A binder for this site on a TIGR00725 family protein from Nitrososphaerota has to cover hydrophobic side chains on strands and a helix, accommodate the charges around them, and meet the exposed backbone of an N-terminal loop. The starting design is an 83-residue minibinder. All structures here are computed, so every effect on binding is a prediction and not a measurement.

Target: MTVAIILSKSLPKRIAVCGSNVLTSQFVINIAENLGSEIGKHNGILLCGGMGGVMESVSRGVKKSNGITVGILPNENKSDANPYIDIIINTSLGKMRNFFVVSIADVVIGIAGSWGTLSELSMAMNLNKKVILLANTGGVVDLLINSKSQTPSGTFFIAKDINSAISEAFSSN

Starting binder: DDIRDDLLDELENVDIDFDDYDDVDDAFDAANDDFRKFVKAARDYYYDDDDFFDLLEFFGDAFFNLFIAVYEESKRRDDARRQ

This is the structural model for those sequences.
Amino acid sequence: MTVAIILSKSLPKRIAVCGSNVLTSQFVINIAENLGSEIGKHNGILLCGGMGGVMESVSRGVKKSNGITVGILPNENKSDANPYIDIIINTSLGKMRNFFVVSIADVVIGIAGSWGTLSELSMAMNLNKKVILLANTGGVVDLLINSKSQTPSGTFFIAKDINSAISEAFSSN
Amino acid sequence: DDIRDDLLDELENVDIDFDDYDDVDDAFDAANDDFRKFVKAARDYYYDDDDFFDLLEFFGDAFFNLFIAVYEESKRRDDARRQ
């Protein structure tokens, strides 16, 4: 059977989740995993950097609900992917990999995070992607939320909890 | 511009024939090899140009669908083996 590139297709929503590559609080770990489980339950496809921390926690959650996980790695080293990634894309883009993650997403969800997460969220906003920030997770997500009066209006949705984030992510708009 | 159009035309010719692969991991490797060839071509010709990012977004979306299709075939083979 031959599989060819499909240039135009309407398919399950691609949900990018951006957050720190390193271990974080148990609270954030639990939130990320539960968010992942809800993404899988709603037949979303997870996109992430494919590595540790928030990315691993959300990937684990998606697999608990039998969803599909895509890890977009900056290099050709498959072993860098966390163990919950179904599809490894080895880009050799280095730091430009963050652009690729957000550019092909339908929705971008931010959880906590540091400068790498901020870069991804900024690119997503500049590309007019639907951006959802999960409130009270700390890091650059809460920095952006607390500075909302100083940001262009309408650039991100503040989700108070996972249900709100999922409702927004899978809405028709 | 002619090179850009040639890359876009070549994109329609990218395929994975699963009959060539006993191991689905090799099909994933082939898809990744093809993706990186397109990345290299776009970078070599458009290194200082916004067109690089436009090309990456466009063929990246198409390759994403290819990766999903490879994965779905992997699952189909796993299901068939269970019979």

Each round mutates the reference, the best design so far, and is compared with it.

## Round 1: position 57

The mutation p.Glu57Leu replaces a helix 3 glutamate that rests against target Ser103. With it, the binder is expected to bind less tightly, and the reference stands. Leucine adds contacts with target Phe99 and Leu127, but binder Asn65 loses its hydrogen bond to the target Ile6 backbone. The extra hydrophobic contact may not repay that disturbance.

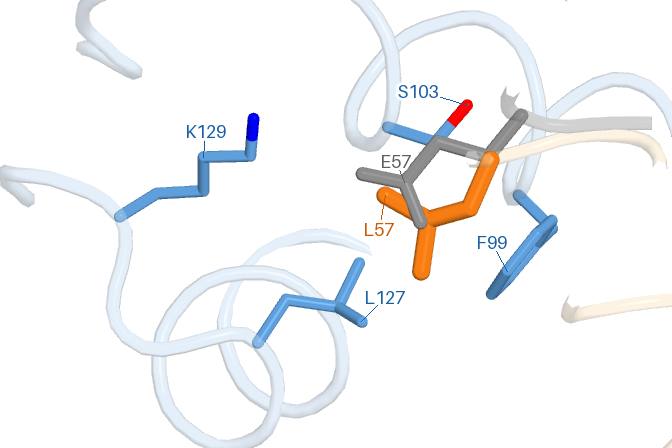
Close-up of p.Glu57Leu with target Phe99, Ser103 and Leu127 (old side chain gray, new orange, target blue). Each close-up shows one of several predicted models, with close polar atoms joined by dashes; only those that persist from model to model count as bonds in the text.

## Round 2: position 39

Binder Val39, in helix 2, touches target Leu93. Owing to p.Val39Leu, the modelled complex weakens, and valine stays. Leucine also reaches target Thr91, but binder Leu56 and Glu57 lose contact with target Leu93 and Ser103, respectively. The longer side chain may push helix 3 away.

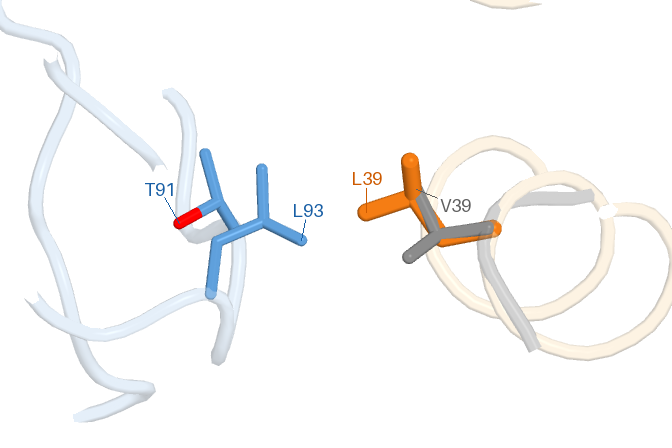
Close-up of p.Val39Leu with target Thr91 and Leu93.

## Round 3: positions 11, 28, 32 and 62

Here p.Leu11Ser, p.Phe28Glu, p.Asn32Glu and p.Ala62Leu are examined together. Binder Leu11 and Ala62 touch target Ile5, Phe28 lies against target Ile87, and Asn32 hydrogen-bonds to the backbone of target Ile88 and Asn90. Predicted binding is greatly diminished, and the set is dropped. No reliable binding mode emerges. Losing hydrophobic cover and an amide hydrogen-bond donor could both matter, but no single mutation can be blamed.

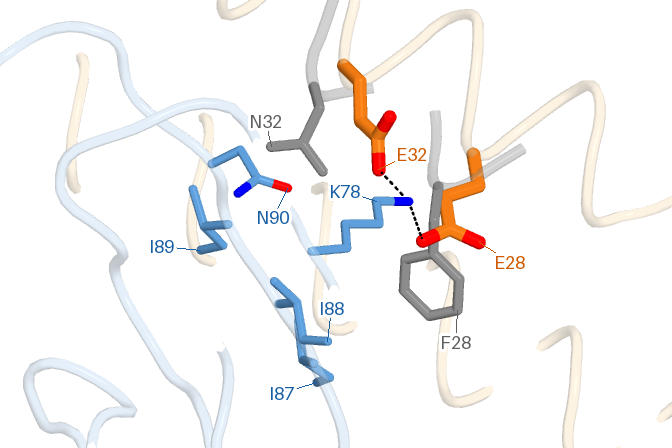
Close-up of p.Asn32Glu and p.Phe28Glu with target Lys78 and Ile87 to Asn90.

## Round 4: positions 12, 17, 25 and 35

This round combines p.Glu12Met, p.Asp17Glu, p.Asp25Gln and p.Phe35Tyr. Binder Glu12 touches target Leu7, the aspartates only graze the target, and Phe35 sits against target Ile89, Thr91 and Phe100. With these mutations, the binder is expected to bind far less tightly, and none is kept. Its placement becomes uncertain. Burying a tyrosine hydroxyl in a largely hydrophobic patch is one possible cause.

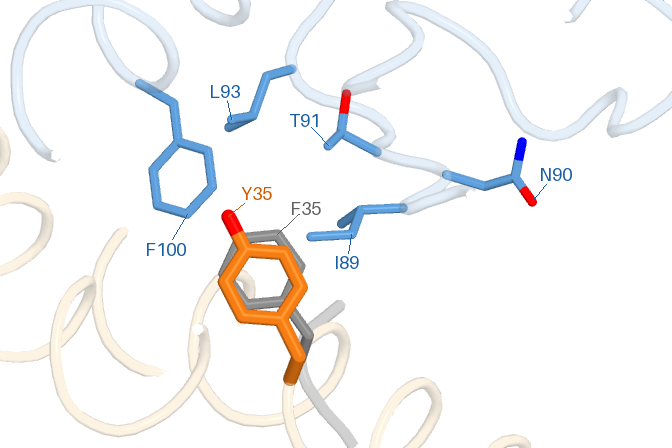
Close-up of p.Phe35Tyr with target Ile89, Thr91, Leu93 and Phe100.

## Round 5: position 67

Binder Phe67, in helix 3, lies across target strand residues Ile87 and Ile89. Owing to p.Phe67His, the predicted complex strengthens, and this becomes the reference. Histidine keeps both contacts. Binder Val14 gains target Val3 and Val39 gains target Phe100, while some contacts around target Thr91 to Met96 disappear. A smaller, more polar ring may let the helices settle better.

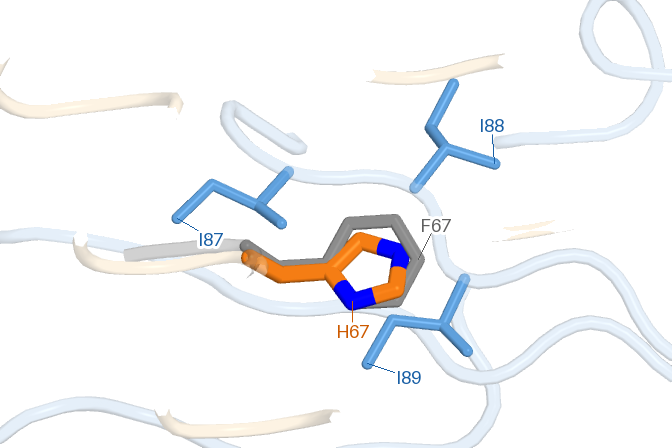
Close-up of p.Phe67His with target Ile87, Ile88 and Ile89.

## Round 6: position 65

Here p.Asn65Arg is examined, replacing a helix 3 residue that touches target Ile6 and Leu11 and hydrogen-bonds to target Arg14. Predicted binding is essentially unaffected, so the reference is unchanged. Arginine adds contact with target Leu7 and a hydrogen bond to the Lys9 backbone, but brings its positive charge close to Arg14. These effects may cancel.

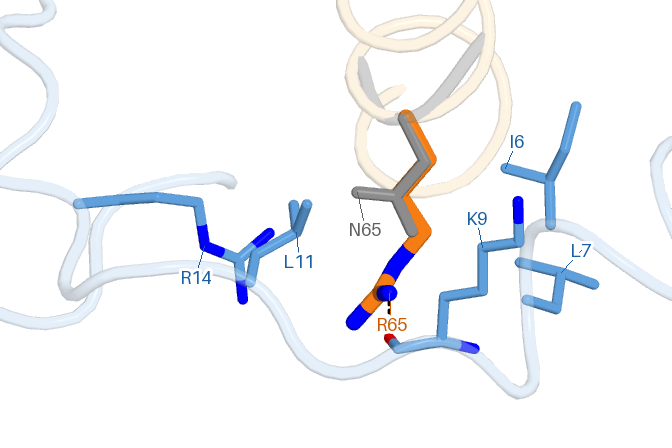
Close-up of p.Asn65Arg with target Ile6, Leu7, Lys9, Leu11 and Arg14.

## Round 7: position 67

The mutation p.His67Ile replaces the ring lying on target Ile87 and Ile89. With it, the binder is expected to bind far less tightly, and histidine stays. No dependable complex is modelled. Since phenylalanine and histidine both fit, this surface probably suits a flat ring better than a β-branched side chain.

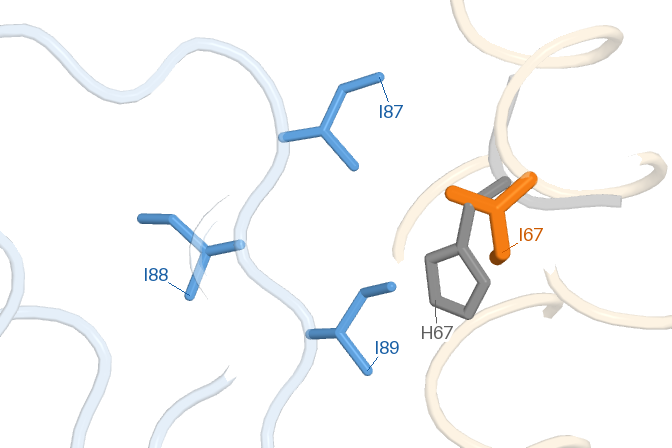
Close-up of p.His67Ile with target Ile87, Ile88 and Ile89.

## Round 8: positions 65 and 69

Now p.Asn65Arg is paired with p.Ala69Gly. Binder Asn65 contacts target Ile6, Leu11 and Arg14, while Ala69, a helical turn away, brushes target Met1 and Ile6. Owing to the pair, the modelled complex strengthens, and both enter the reference. Arg65 hydrogen-bonds to the backbone of target Ile6 and Lys9, and binder Glu12 gains a backbone hydrogen bond with target Ala4. Because arginine alone was neutral, Gly69 appears to make the difference, possibly in cooperation with it, by leaving room for the target loop.

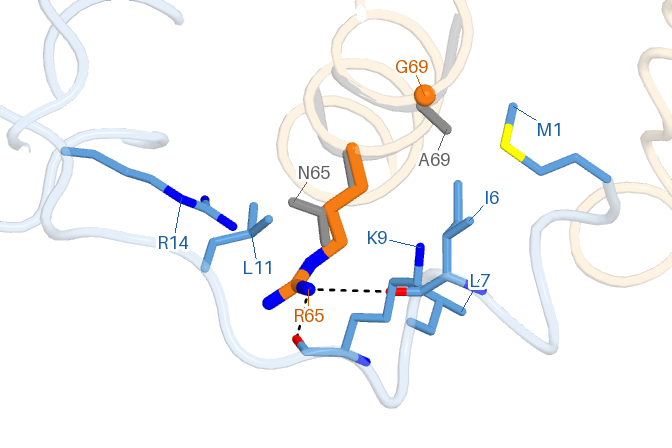
Close-up of p.Asn65Arg and p.Ala69Gly with target Met1, Ile6, Lys9 and Arg14.

## Round 9: positions 15, 28, 56 and 65

Here p.Asp15Thr, p.Phe28Leu, p.Leu56Lys and p.Arg65Gly are examined. Binder Asp15 contacts target Met1 and Thr2, Phe28 now only skims target Ile87, Leu56 touches target Phe99 and Phe100, and Arg65 holds the target loop. Predicted binding is sharply diminished, and the set is discarded. The binder has no convincing placement. A charge against two phenylalanines and the loss of arginine's hydrogen bonds are both plausible causes.

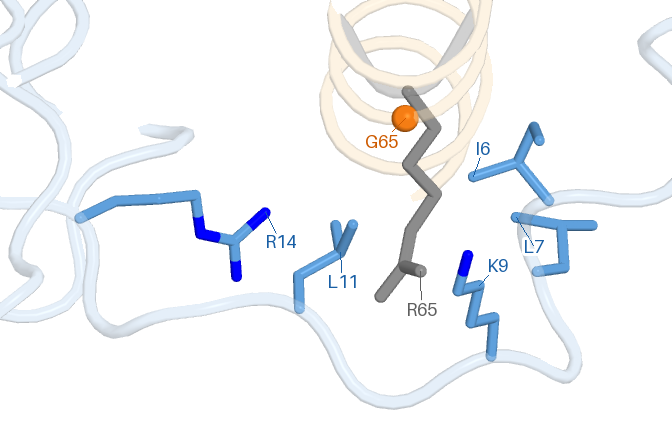
Close-up of p.Arg65Gly with target Ile6, Leu7, Lys9, Leu11 and Arg14.

## Round 10: position 15

Binder loop residue Asp15 hydrogen-bonds to the target Met1 backbone and touches Thr2. With p.Asp15Thr alone, the binder is expected to bind about as tightly, and aspartate stays. Threonine touches target Thr2 and Ala4, and backbone pairing with target Val3 moves from binder Val14 to Ile16. The two arrangements seem comparable, so this mutation alone is unlikely to explain round 9.

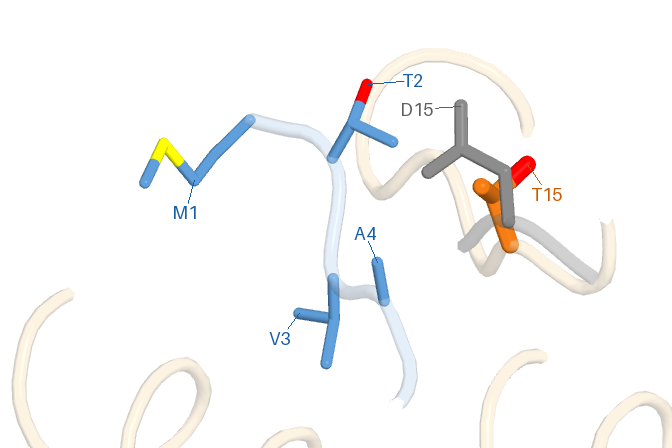
Close-up of p.Asp15Thr with target Met1 to Ala4.

## Round 11: position 68

Binder Ile68, in helix 3, touches target Ile45. After p.Ile68Leu, the modelled complex holds much as before, and the reference stands. Leucine makes the same contact, suggesting that either branching pattern fits.

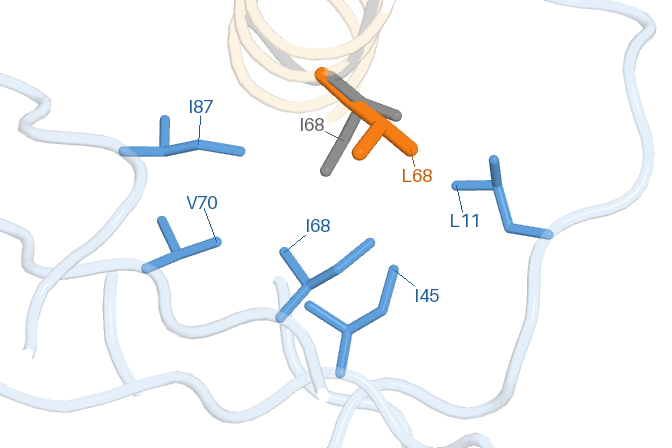
Close-up of p.Ile68Leu with target Leu11, Ile45 and Val70.

## Round 12: position 65

Here p.Arg65Tyr is examined, replacing the binder side chain that hydrogen-bonds to the backbone of target Ile6 and Lys9. Predicted binding is diminished, and arginine stays. Tyrosine still touches target Ile6, Leu7 and Leu11 and hydrogen-bonds to Arg14, but the bonds to the backbone vanish, as does the pairing of binder Glu12 with target Ala4. A rigid ring may fit this loop less well, even with the charge repulsion removed.

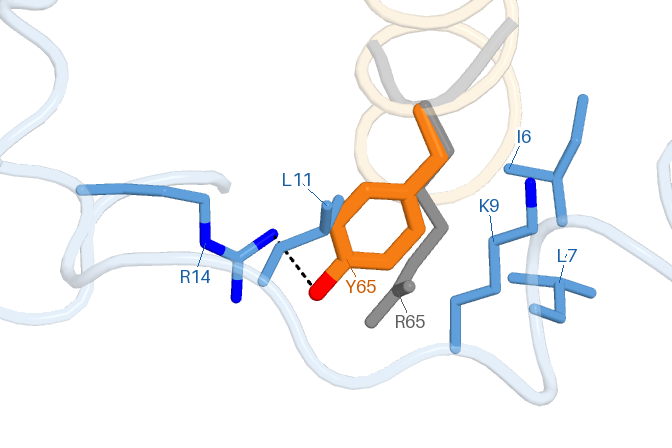
Close-up of p.Arg65Tyr with target Ile6, Leu7, Lys9, Leu11 and Arg14.

## Round 13: positions 15, 18, 49 and 68

This round combines p.Asp15Glu, p.Phe18Leu, p.Asp49Ser and p.Ile68Leu. Binder Asp15 and Phe18 contact target Met1, Asp49 has no lasting contact, and Ile68 touches target Ile45. With these mutations, the binder is expected to bind more tightly, and all four enter the reference. Glu15 touches target Thr2 and Ala4, Leu18 only grazes the target, Ser49 stays clear, and Leu68 keeps Ile45. The backbone pairing shifts as in round 10. That shift and p.Ile68Leu each left predicted binding unchanged before, so the contacts do not explain the gain.

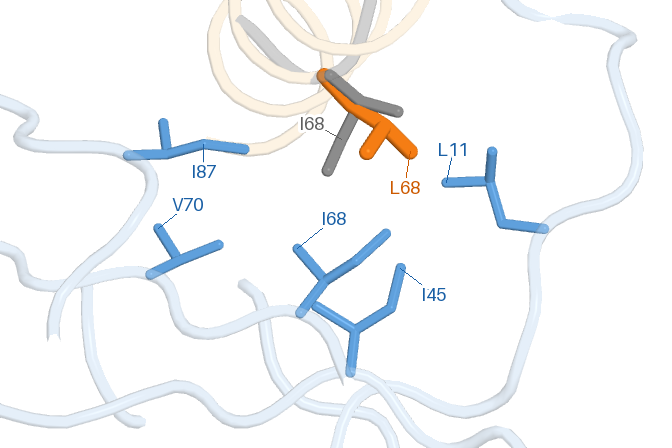
Close-up of p.Ile68Leu with target Leu11, Ile45 and Val70.

## Round 14: positions 10 and 63

The mutations p.Glu10Ala and p.Phe63Ala shorten two binder side chains that have no persistent target contact in the reference. Owing to them, the predicted complex weakens, and neither is kept. The alanines make no steady contact either, but binder Asn32 loses its bond to the target Ile88 backbone and Leu66 loses target Val3. The effect is probably indirect, perhaps through the binder's own packing.

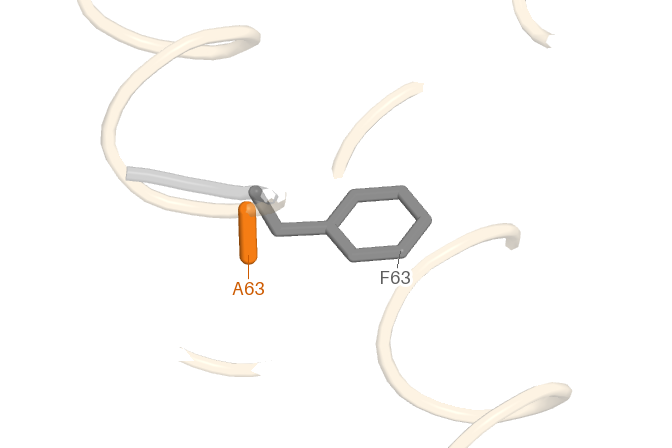
Close-up of p.Phe63Ala, with no target residue near enough to draw.

## Round 15: positions 15, 35, 63 and 65

Here p.Glu15Thr, p.Phe35Ile, p.Phe63Ala and p.Arg65Ala are examined. Binder Glu15 touches target Thr2 and Ala4, Phe35 covers target Ile89 and Phe100, Phe63 has no steady contact, and Arg65 bonds to the target loop backbone. Predicted binding is diminished, and the reference stands. Thr15 keeps its contacts and Ala63 reaches target Ile89, but Ile35 loses steady contact and Ala65 forms no hydrogen bonds. Either loss could contribute.

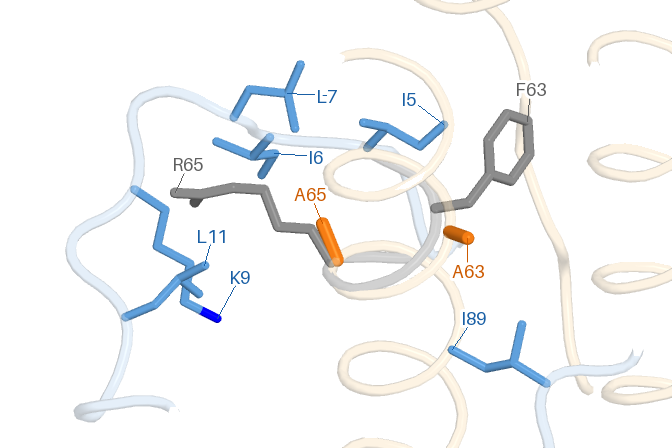
Close-up of p.Arg65Ala and p.Phe63Ala with target Ile5, Leu7, Lys9 and Ile89.

## Round 16: positions 19, 36, 65 and 66

This round combines p.Asp19Asn, p.Arg36Gln, p.Arg65Leu and p.Leu66Ile. Binder Asp19 brushes target Met1, Arg36 forms a salt bridge with target Glu76, Arg65 bonds to the target loop backbone, and Leu66 covers target Val3 to Ile5. With these mutations, the binder is expected to bind far less tightly, and none is kept. Gln36 hydrogen-bonds to target Ser92 but gives up the salt bridge, Leu65 offers only packing, Ile66 keeps only Val3, and Asn19 drifts away. The losses probably add up.

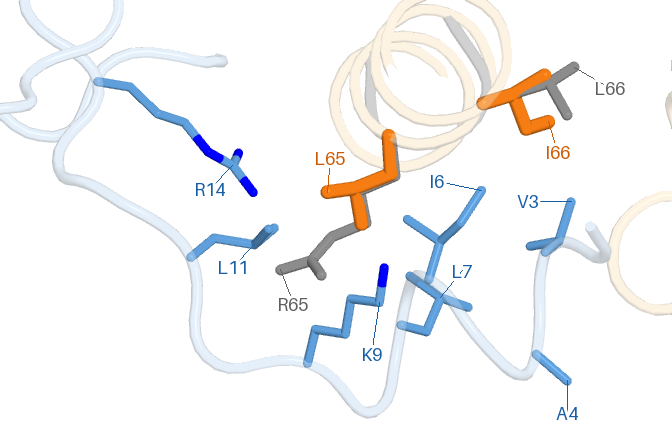
Close-up of p.Arg65Leu and p.Leu66Ile with target Val3, Ala4, Ile6, Lys9 and Arg14.

## What the target asks of a binder

The best design comes from round 13 and is predicted to bind far better than the start, with a confidently modelled interface. It carries p.Asp15Glu, p.Phe18Leu, p.Asp49Ser, p.Asn65Arg, p.Phe67His, p.Ile68Leu and p.Ala69Gly.

Final binder: DDIRDDLLDELENVEIDLDDYDDVDDAFDAANDDFRKFVKAARDYYYDSDDFFDLLEFFGDAFFRLHLGVYEESKRRDDARRQ

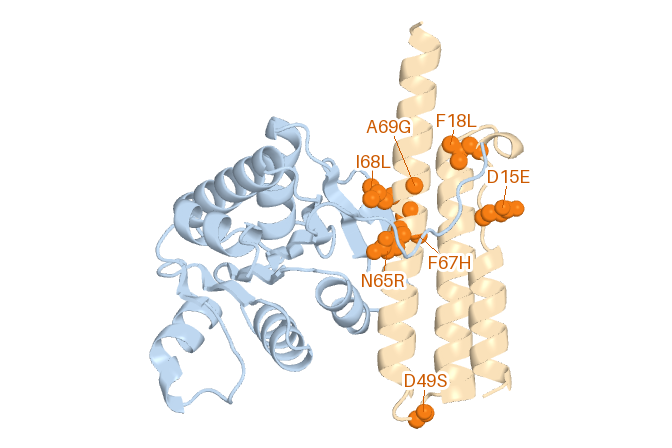
The final complex, with the target pale blue, the binder pale orange and side chains that differ from the start as orange spheres.

The predictions favor a small flat ring at binder position 67, over target Ile87 and Ile89, and Arg65 together with Gly69 beside the target's N-terminal loop. Binder Ile16 pairs with that loop's backbone, and Leu66 covers its side chains. Positions 15 and 68 tolerate some variation.

Hydrophobic cover also comes from binder Phe35, Val39 and Leu56 around target Phe100, and from Phe64 against target Ile45, Leu47, Val70 and Ile104. Binder Asn32 bonds to the target strand, while Asp29, Arg36 and Asp61 pair with target Lys78, Glu76 and Arg14, respectively. Of these, only Val39 is tested alone, so the others' importance is largely inferred from the models.

The predictions argue against isoleucine at binder position 67, tyrosine at 65, and leucine at 39 or 57, where added contact brings no predicted benefit. They also favor caution in trimming side chains such as Glu10 and Phe63, which may support the interface without touching the target.